The target is the carrier domain of tyrocidine synthase 3 from Brevibacillus parabrevis: APRSVWEARLAQVWEQVLNVPQVGALDDFFALGGHSLRAMRVLSSMHNEYQVDIPLRILFEKPTIQELAAFIEETA

The starting binder is a 125-residue nanobody: EVQLVESGGGVVQPGRSLRLSCAASGFTISDYFMHWVRQAPGKGLEWIGNIYQEDFLVYNPSLKSLVTISRDDSTNTLYLQMNSLRAEDTAIYYCARSDDFSWNIERLIRSMDYWGKGTLVTVSS

The site spans the target's Ser36, Leu37, Met40, Arg41, Leu43, Ser44 and His47, all helical, a loop from Asp53 to Pro55, and the helical Leu56 and Arg57. At the start, binder Phe33, Tyr52, Phe56 and Phe101 gather around target Met40, binder Asp99 and Asp100 pair with target Arg57, and binder Trp103 lies against target Ser44, His47 and Asp53. Numbering is sequential along each chain, with no antibody scheme. All structures and binding effects here are inferred by computation, not observed.

What is the likely effect of the first trial's binder mutations, Gln53Glu, Phe56Tyr and Ser102Thr? Likely a gain in binding, so this becomes the reference, the best design so far and the basis for subsequent trials. In CDR2, Glu53 hydrogen-bonds to target Ser36, which glutamine only brushed, and Tyr56 reaches target Leu37 as well as Met40. In CDR3, Thr102 gives up serine's hydrogen bond to target Asp53, while Trp103 trades its bond to that residue for one to target Ser44. The CDR2 contacts may explain the gain, but no single mutation can take the credit.

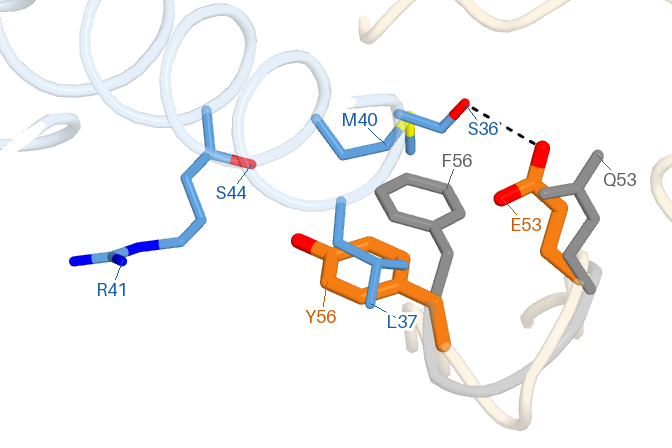
Phe56Tyr and Gln53Glu near target Ser36, Leu37, Met40, Arg41 and Ser44, with the old binder overlaid on the new pose, old side chains gray, new ones orange and target residues blue. The close-ups each come from a single predicted structure, whose polar contacts are dashed; the text follows the consensus of the predictions, so the two can differ.

Would Asp31Ser with Trp103Phe compromise the binder's hold? Unlikely; the predicted hold is about the same, and the reference stays. Position 31 in CDR1 makes no lasting contact either way. Phe103 covers target Leu43, Ser44 and His47 as tryptophan does, but lacks its hydrogen bond to Ser44, suggesting that the packing matters more than the bond.

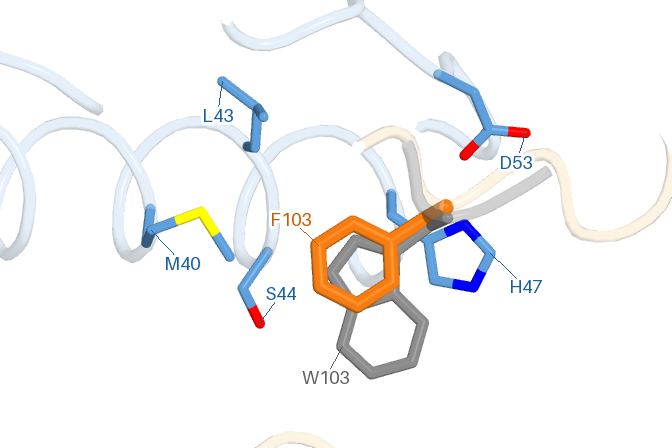
Trp103Phe beside target Met40, Leu43, Ser44, His47 and Asp53.

Is the combination of Tyr52Lys, Trp103Gln and Asn104His beneficial, detrimental or neutral? Strongly detrimental, by prediction. In the reference, binder Tyr52 grazes target Ser36 and Leu56, Trp103 covers the target's Leu43 patch, and Asn104 rests on target Asp53. The variant cannot be placed reliably, so its contacts are unknown. Exchanging the ring at 103 for a flexible polar chain is one plausible cause.

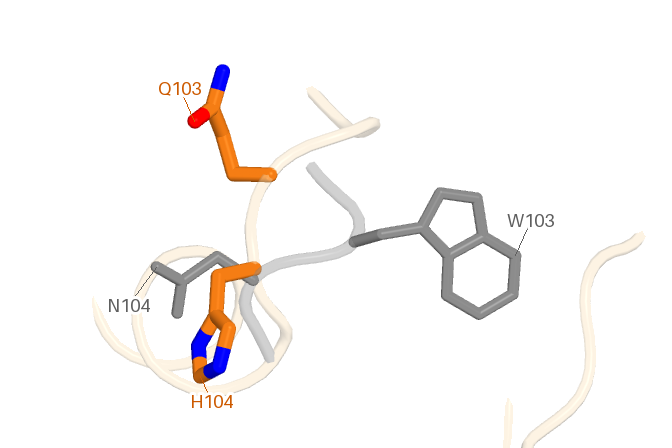
Trp103Gln and Asn104His, with the old binder overlaid on the new pose and no target residue drawn.

Should we worry about Phe33Val, Tyr52Val and Tyr56Ile? Yes, binding is predicted to worsen greatly. Three aromatics become smaller, branched side chains, including binder Phe33, which lies on target Met40 and Leu56, and binder Tyr56, on target Leu37 and Met40. No dependable pose emerges, so we can only suspect that too little is left to enclose the methionine.

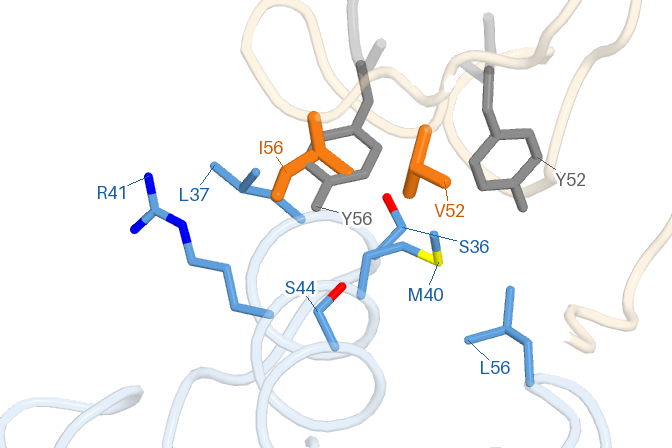
Tyr56Ile and Tyr52Val near target Ser36, Leu37, Met40, Arg41, Ser44 and Leu56.

What should we expect from Tyr52Gly with Trp103Phe? A predicted gain, and both enter the reference. Gly52 drops tyrosine's faint contacts, Phe103 keeps the packing against target Leu43, Ser44 and His47, and binder Glu54 now settles on target Leu37. Since Trp103Phe was part of a neutral pair earlier, glycine may be helping by letting CDR2 adjust, though it is not tested alone.

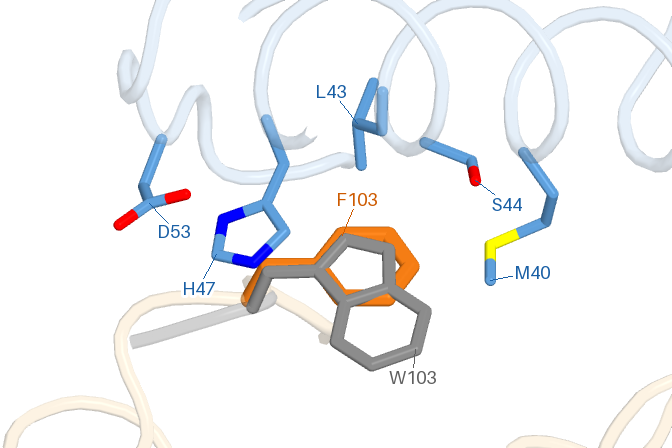
Trp103Phe among target Met40, Leu43, Ser44, His47 and Asp53.

Would Glu54Val and Asn104Tyr loosen the hold? Yes, they are predicted to weaken it. Val54 loses glutamate's contact with target Leu37, and binder Phe33 slips off target Met40. Tyr104 lies against target Asp53 just as asparagine does, so the larger side chain seems to offer nothing in return.

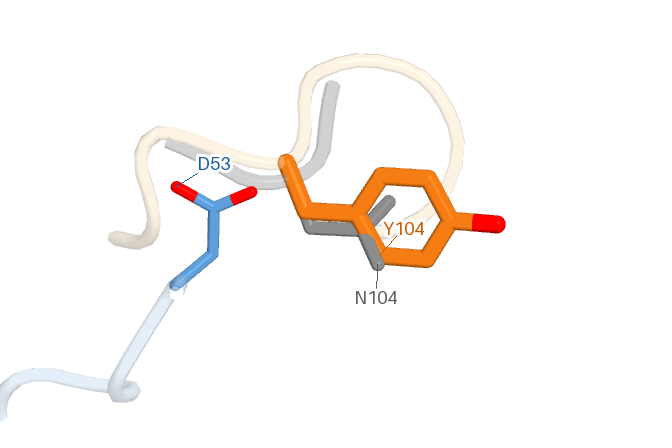
Asn104Tyr beside target Asp53.

Do Phe33Leu and Leu57Ile help, harm or do neither? They harm predicted binding severely. Where binder Phe33 presses against target Met40 and Leu56, leucine merely skims Leu56. Binder Asp100 and Phe101 pick up packing on that residue, but Asn104 leaves target Asp53. Binder position 57 has no stable contact before or after, so the missing ring at 33 is the likelier cause.

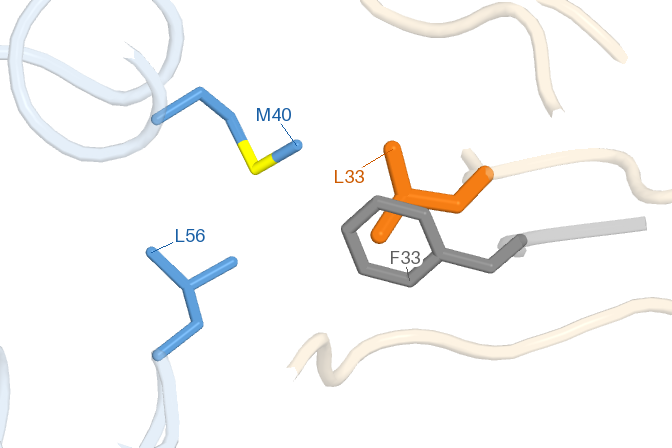
Phe33Leu beside target Met40 and Leu56.

Is there reason to fear Tyr56Ile with Asp100Ile? Yes, the predicted loss is large, and no trustworthy pose remains. Binder Asp100 normally hydrogen-bonds to the backbone of target Leu56 and Arg57, which an isoleucine side chain cannot do. The binder also loses its Tyr56 ring over target Leu37 and Met40. Either mutation could be responsible.

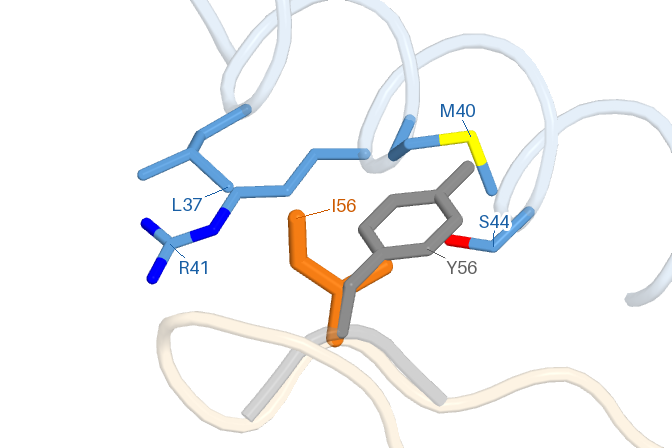
Tyr56Ile near target Leu37, Met40, Arg41 and Ser44, with the old binder overlaid on the new pose.

How is binding likely to respond to Glu53His and Asp100Gln? With a steep predicted fall. His53 only brushes target Ser36, and Gln100 only brushes target Arg57, so the hydrogen bonds of both carboxylates disappear. Binder Tyr56 gains contact with target Arg41, while Glu54 loses target Leu37. Polarity alone seems insufficient here, perhaps because hydrogen bonds also depend on reach and direction.

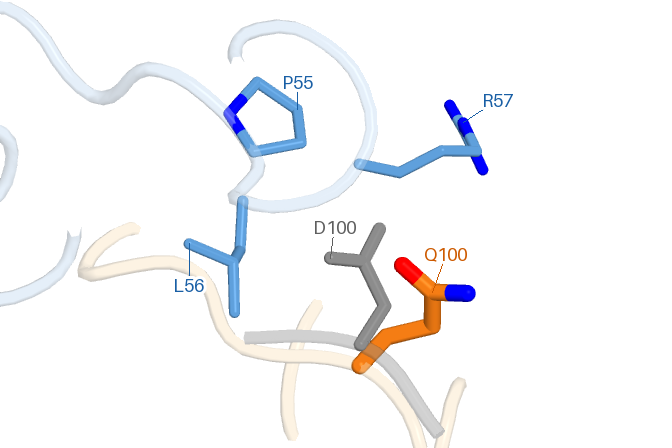
Asp100Gln beside target Pro55, Leu56 and Arg57.

Would Glu53Phe and Thr102Ser compromise the grip? Yes, the modelled grip weakens. Phe53 replaces the hydrogen bond to target Ser36 with glancing contacts to target Ser36, Leu37 and Leu56. Binder Thr102 sits against target Pro55 in the current reference, and serine, a methyl group shorter, hardly reaches it. Binder Phe33 and Glu54 also lose their packing on target Met40 and Leu37, respectively.

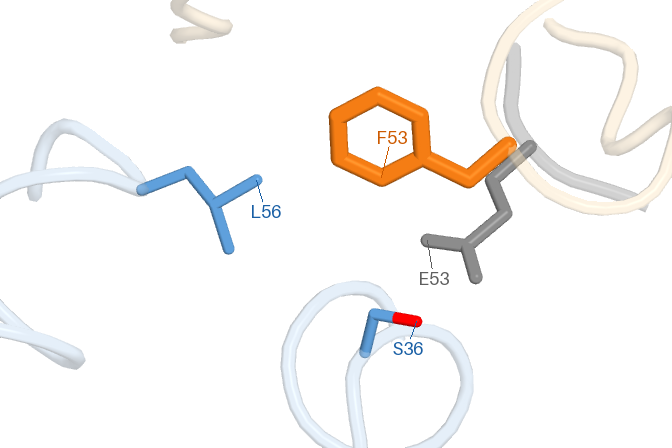
Glu53Phe beside target Ser36 and Leu56.

Which word fits Tyr56Phe with Thr102Ser: beneficial, detrimental or neutral? Detrimental, the prediction says. Phe56 still covers target Leu37 and Met40, whereas Ser102 again loosens from target Pro55, although binder Arg107 now leans on that proline. Threonine's methyl may matter, but a role for tyrosine's hydroxyl cannot be excluded.

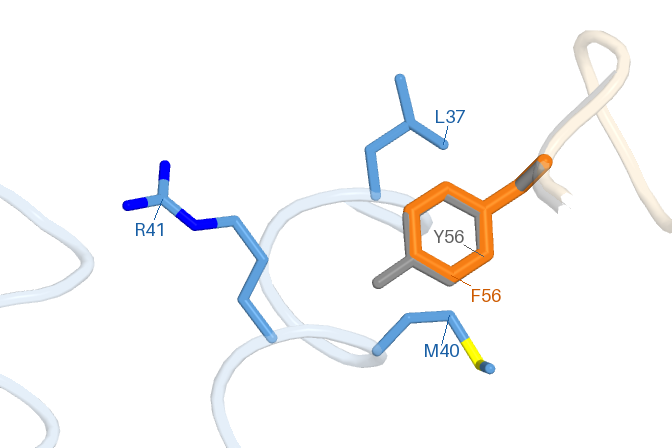
Tyr56Phe beside target Leu37, Met40 and Arg41.

Should Glu54Tyr, Phe103Thr and Arg107Leu concern us? Yes, binding is expected to be far worse. In the reference, binder Glu54 meets target Leu37, Phe103 covers target Leu43, Ser44 and His47, and Arg107 grazes target Pro55. Threonine may be too small to replace the ring, but the variant's placement is too uncertain to show this.

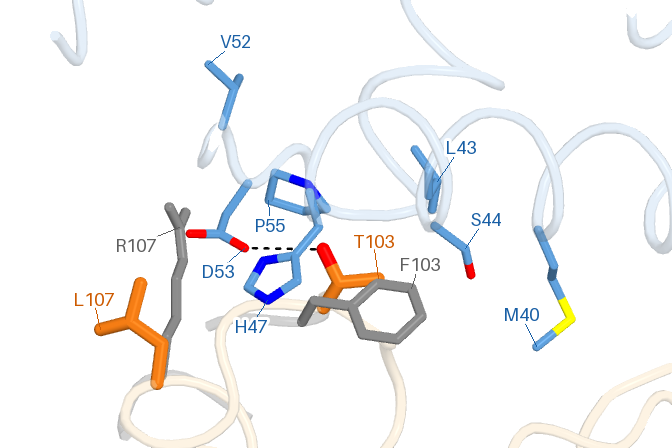
Phe103Thr and Arg107Leu near target Met40, Leu43, Ser44, His47, Val52, Asp53 and Pro55.

What is the likely effect of Tyr56Phe with Asp100Met? Likely a large loss in binding, with no reliable pose. Phenylalanine at binder position 56 has already shown it can reach target Leu37 and Met40. Suspicion therefore falls more on Met100, which lacks the carboxylate that holds the backbone of target Leu56 and Arg57.

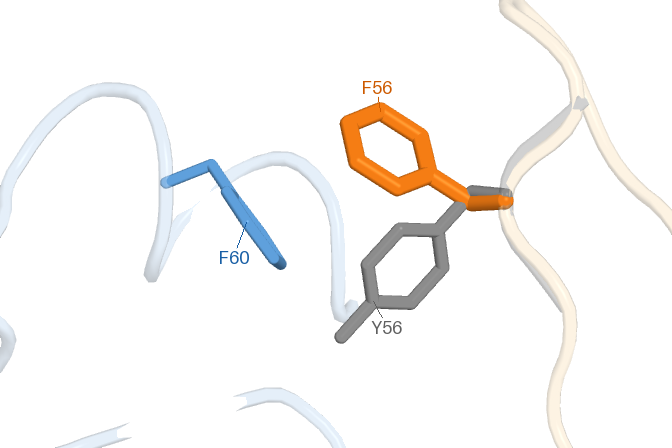
Tyr56Phe near target Phe60, with the old binder overlaid on the new pose.

Would Asp99Arg, Arg110Ser and Ser111Leu weaken the hold? Yes, the computed hold is weaker. Binder Asp99 forms a salt bridge with target Arg57, whereas Arg99 finds no steady partner. CDR3 positions 110 and 111 make no lasting target contact in either design. The lost bridge is the visible change, though indirect effects of the other mutations remain possible.

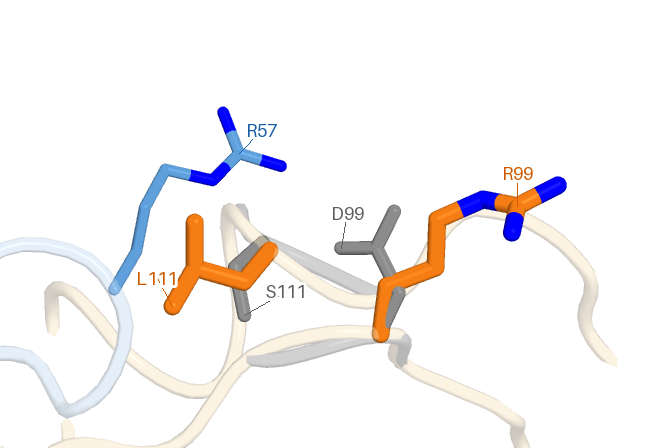
Asp99Arg and Ser111Leu with target Arg57.

Are Phe33Trp and Phe103Met together favorable, unfavorable or neutral? Very unfavorable in prediction, leaving no credible pose. Tryptophan may be too bulky where binder Phe33 meets target Met40 and Leu56, and methionine lacks the flat face that Phe103 offers target Leu43, Ser44 and His47. This trial cannot separate the two explanations.

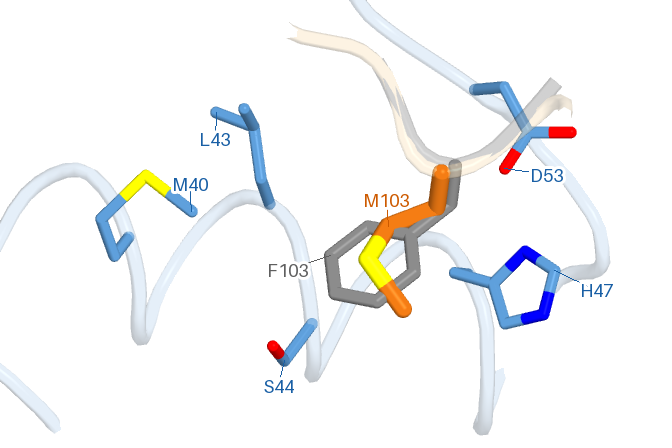
Phe103Met beside target Met40, Leu43, Ser44, His47 and Asp53.

Need we worry about Phe103Lys with Arg107Tyr? Yes, predicted binding drops sharply, and the binder's position is again unresolved. Binder Arg107 has only a marginal contact with target Pro55 to lose. The likelier problem is replacing the ring over target Leu43, Ser44 and His47 with a charged chain that is costly to bury.

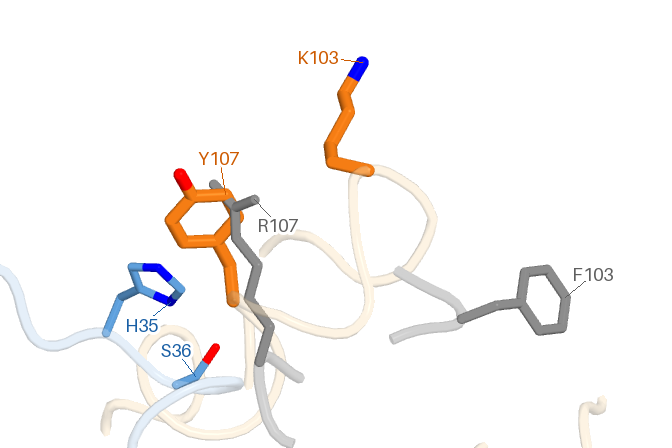
Phe103Lys and Arg107Tyr near target His35 and Ser36, with the old binder overlaid on the new pose.

What are Arg107Ala and Ser111Leu likely to do? They give a slight predicted gain, and both join the reference. Ala107 gives up arginine's faint touch on target Pro55, and binder position 111 has no steady contact as either serine or leucine. The contacts do not explain this improvement.

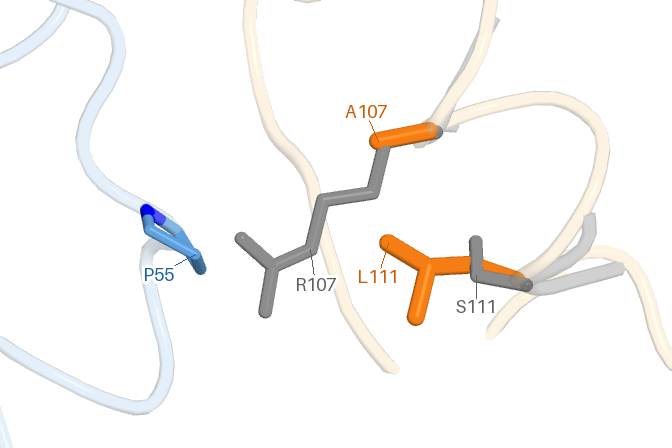
Arg107Ala and Ser111Leu with target Pro55.

Would Asp99Arg and Ile109Leu compromise the hold? Unlikely; it is predicted to stay about the same, and the reference is unchanged. Binder position 109 makes no stable contact either way, while Arg99 replaces the salt bridge with a positive charge close to target Arg57. That apparent tolerance cautions against blaming Asp99Arg alone for the earlier loss.

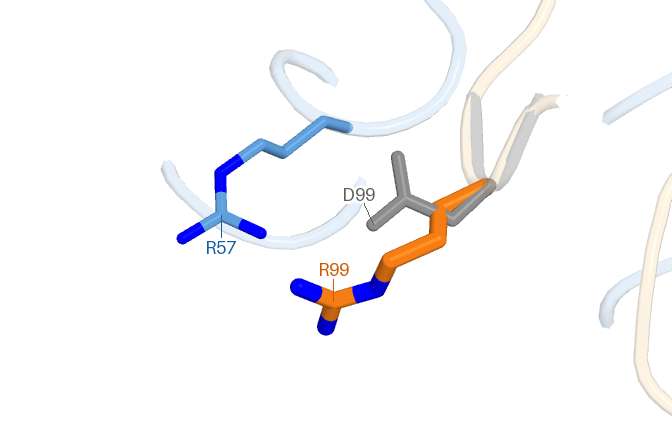
Asp99Arg beside target Arg57.

The best design overall carries Tyr52Gly, Gln53Glu, Phe56Tyr, Ser102Thr, Trp103Phe, Arg107Ala and Ser111Leu. It is predicted to bind far better than the start, with moderate confidence in its modelled interface.

Its sequence is: EVQLVESGGGVVQPGRSLRLSCAASGFTISDYFMHWVRQAPGKGLEWIGNIGEEDYLVYNPSLKSLVTISRDDSTNTLYLQMNSLRAEDTAIYYCARSDDFTFNIEALIRLMDYWGKGTLVTVSS

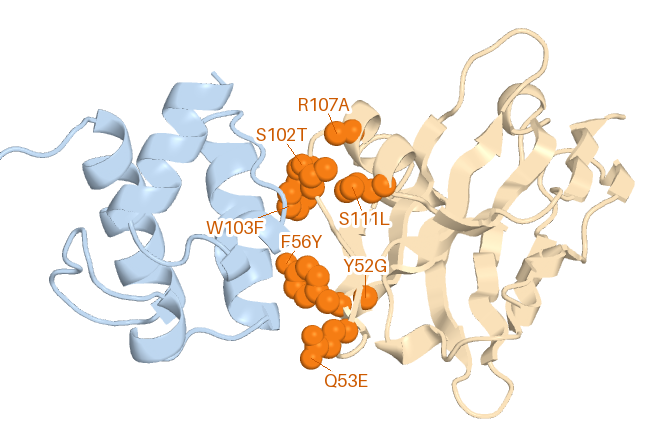
The whole final complex, with the target pale blue, the binder pale orange and side chains that differ from the start as orange spheres.

So what does this target want from a binder? The predictions favor aromatic rings on its helical surface: binder Phe33 on target Met40 and Leu56, Tyr56 on target Leu37 and Met40, and phenylalanine or tryptophan at 103 on target Leu43, Ser44 and His47. Binder Phe101, never varied, also covers target Met40 and bonds backbone to backbone with target Leu56.

Around these rings, they favor well-placed polar side chains: binder Asp100 against the backbone of target Leu56 and Arg57, Glu53 bonded to target Ser36, Glu54 along target Leu37 and Asn104 at target Asp53. Threonine seems preferable to serine at binder position 102, small residues suit 52 and 107, and the salt bridge from Asp99 appears dispensable.

They disfavor designs that remove the rings at binder positions 33, 56 or 103, or replace the acids at 53, 54 or 100, even with hydrophobic residues. Because every trial combines mutations, each of these preferences remains an inference.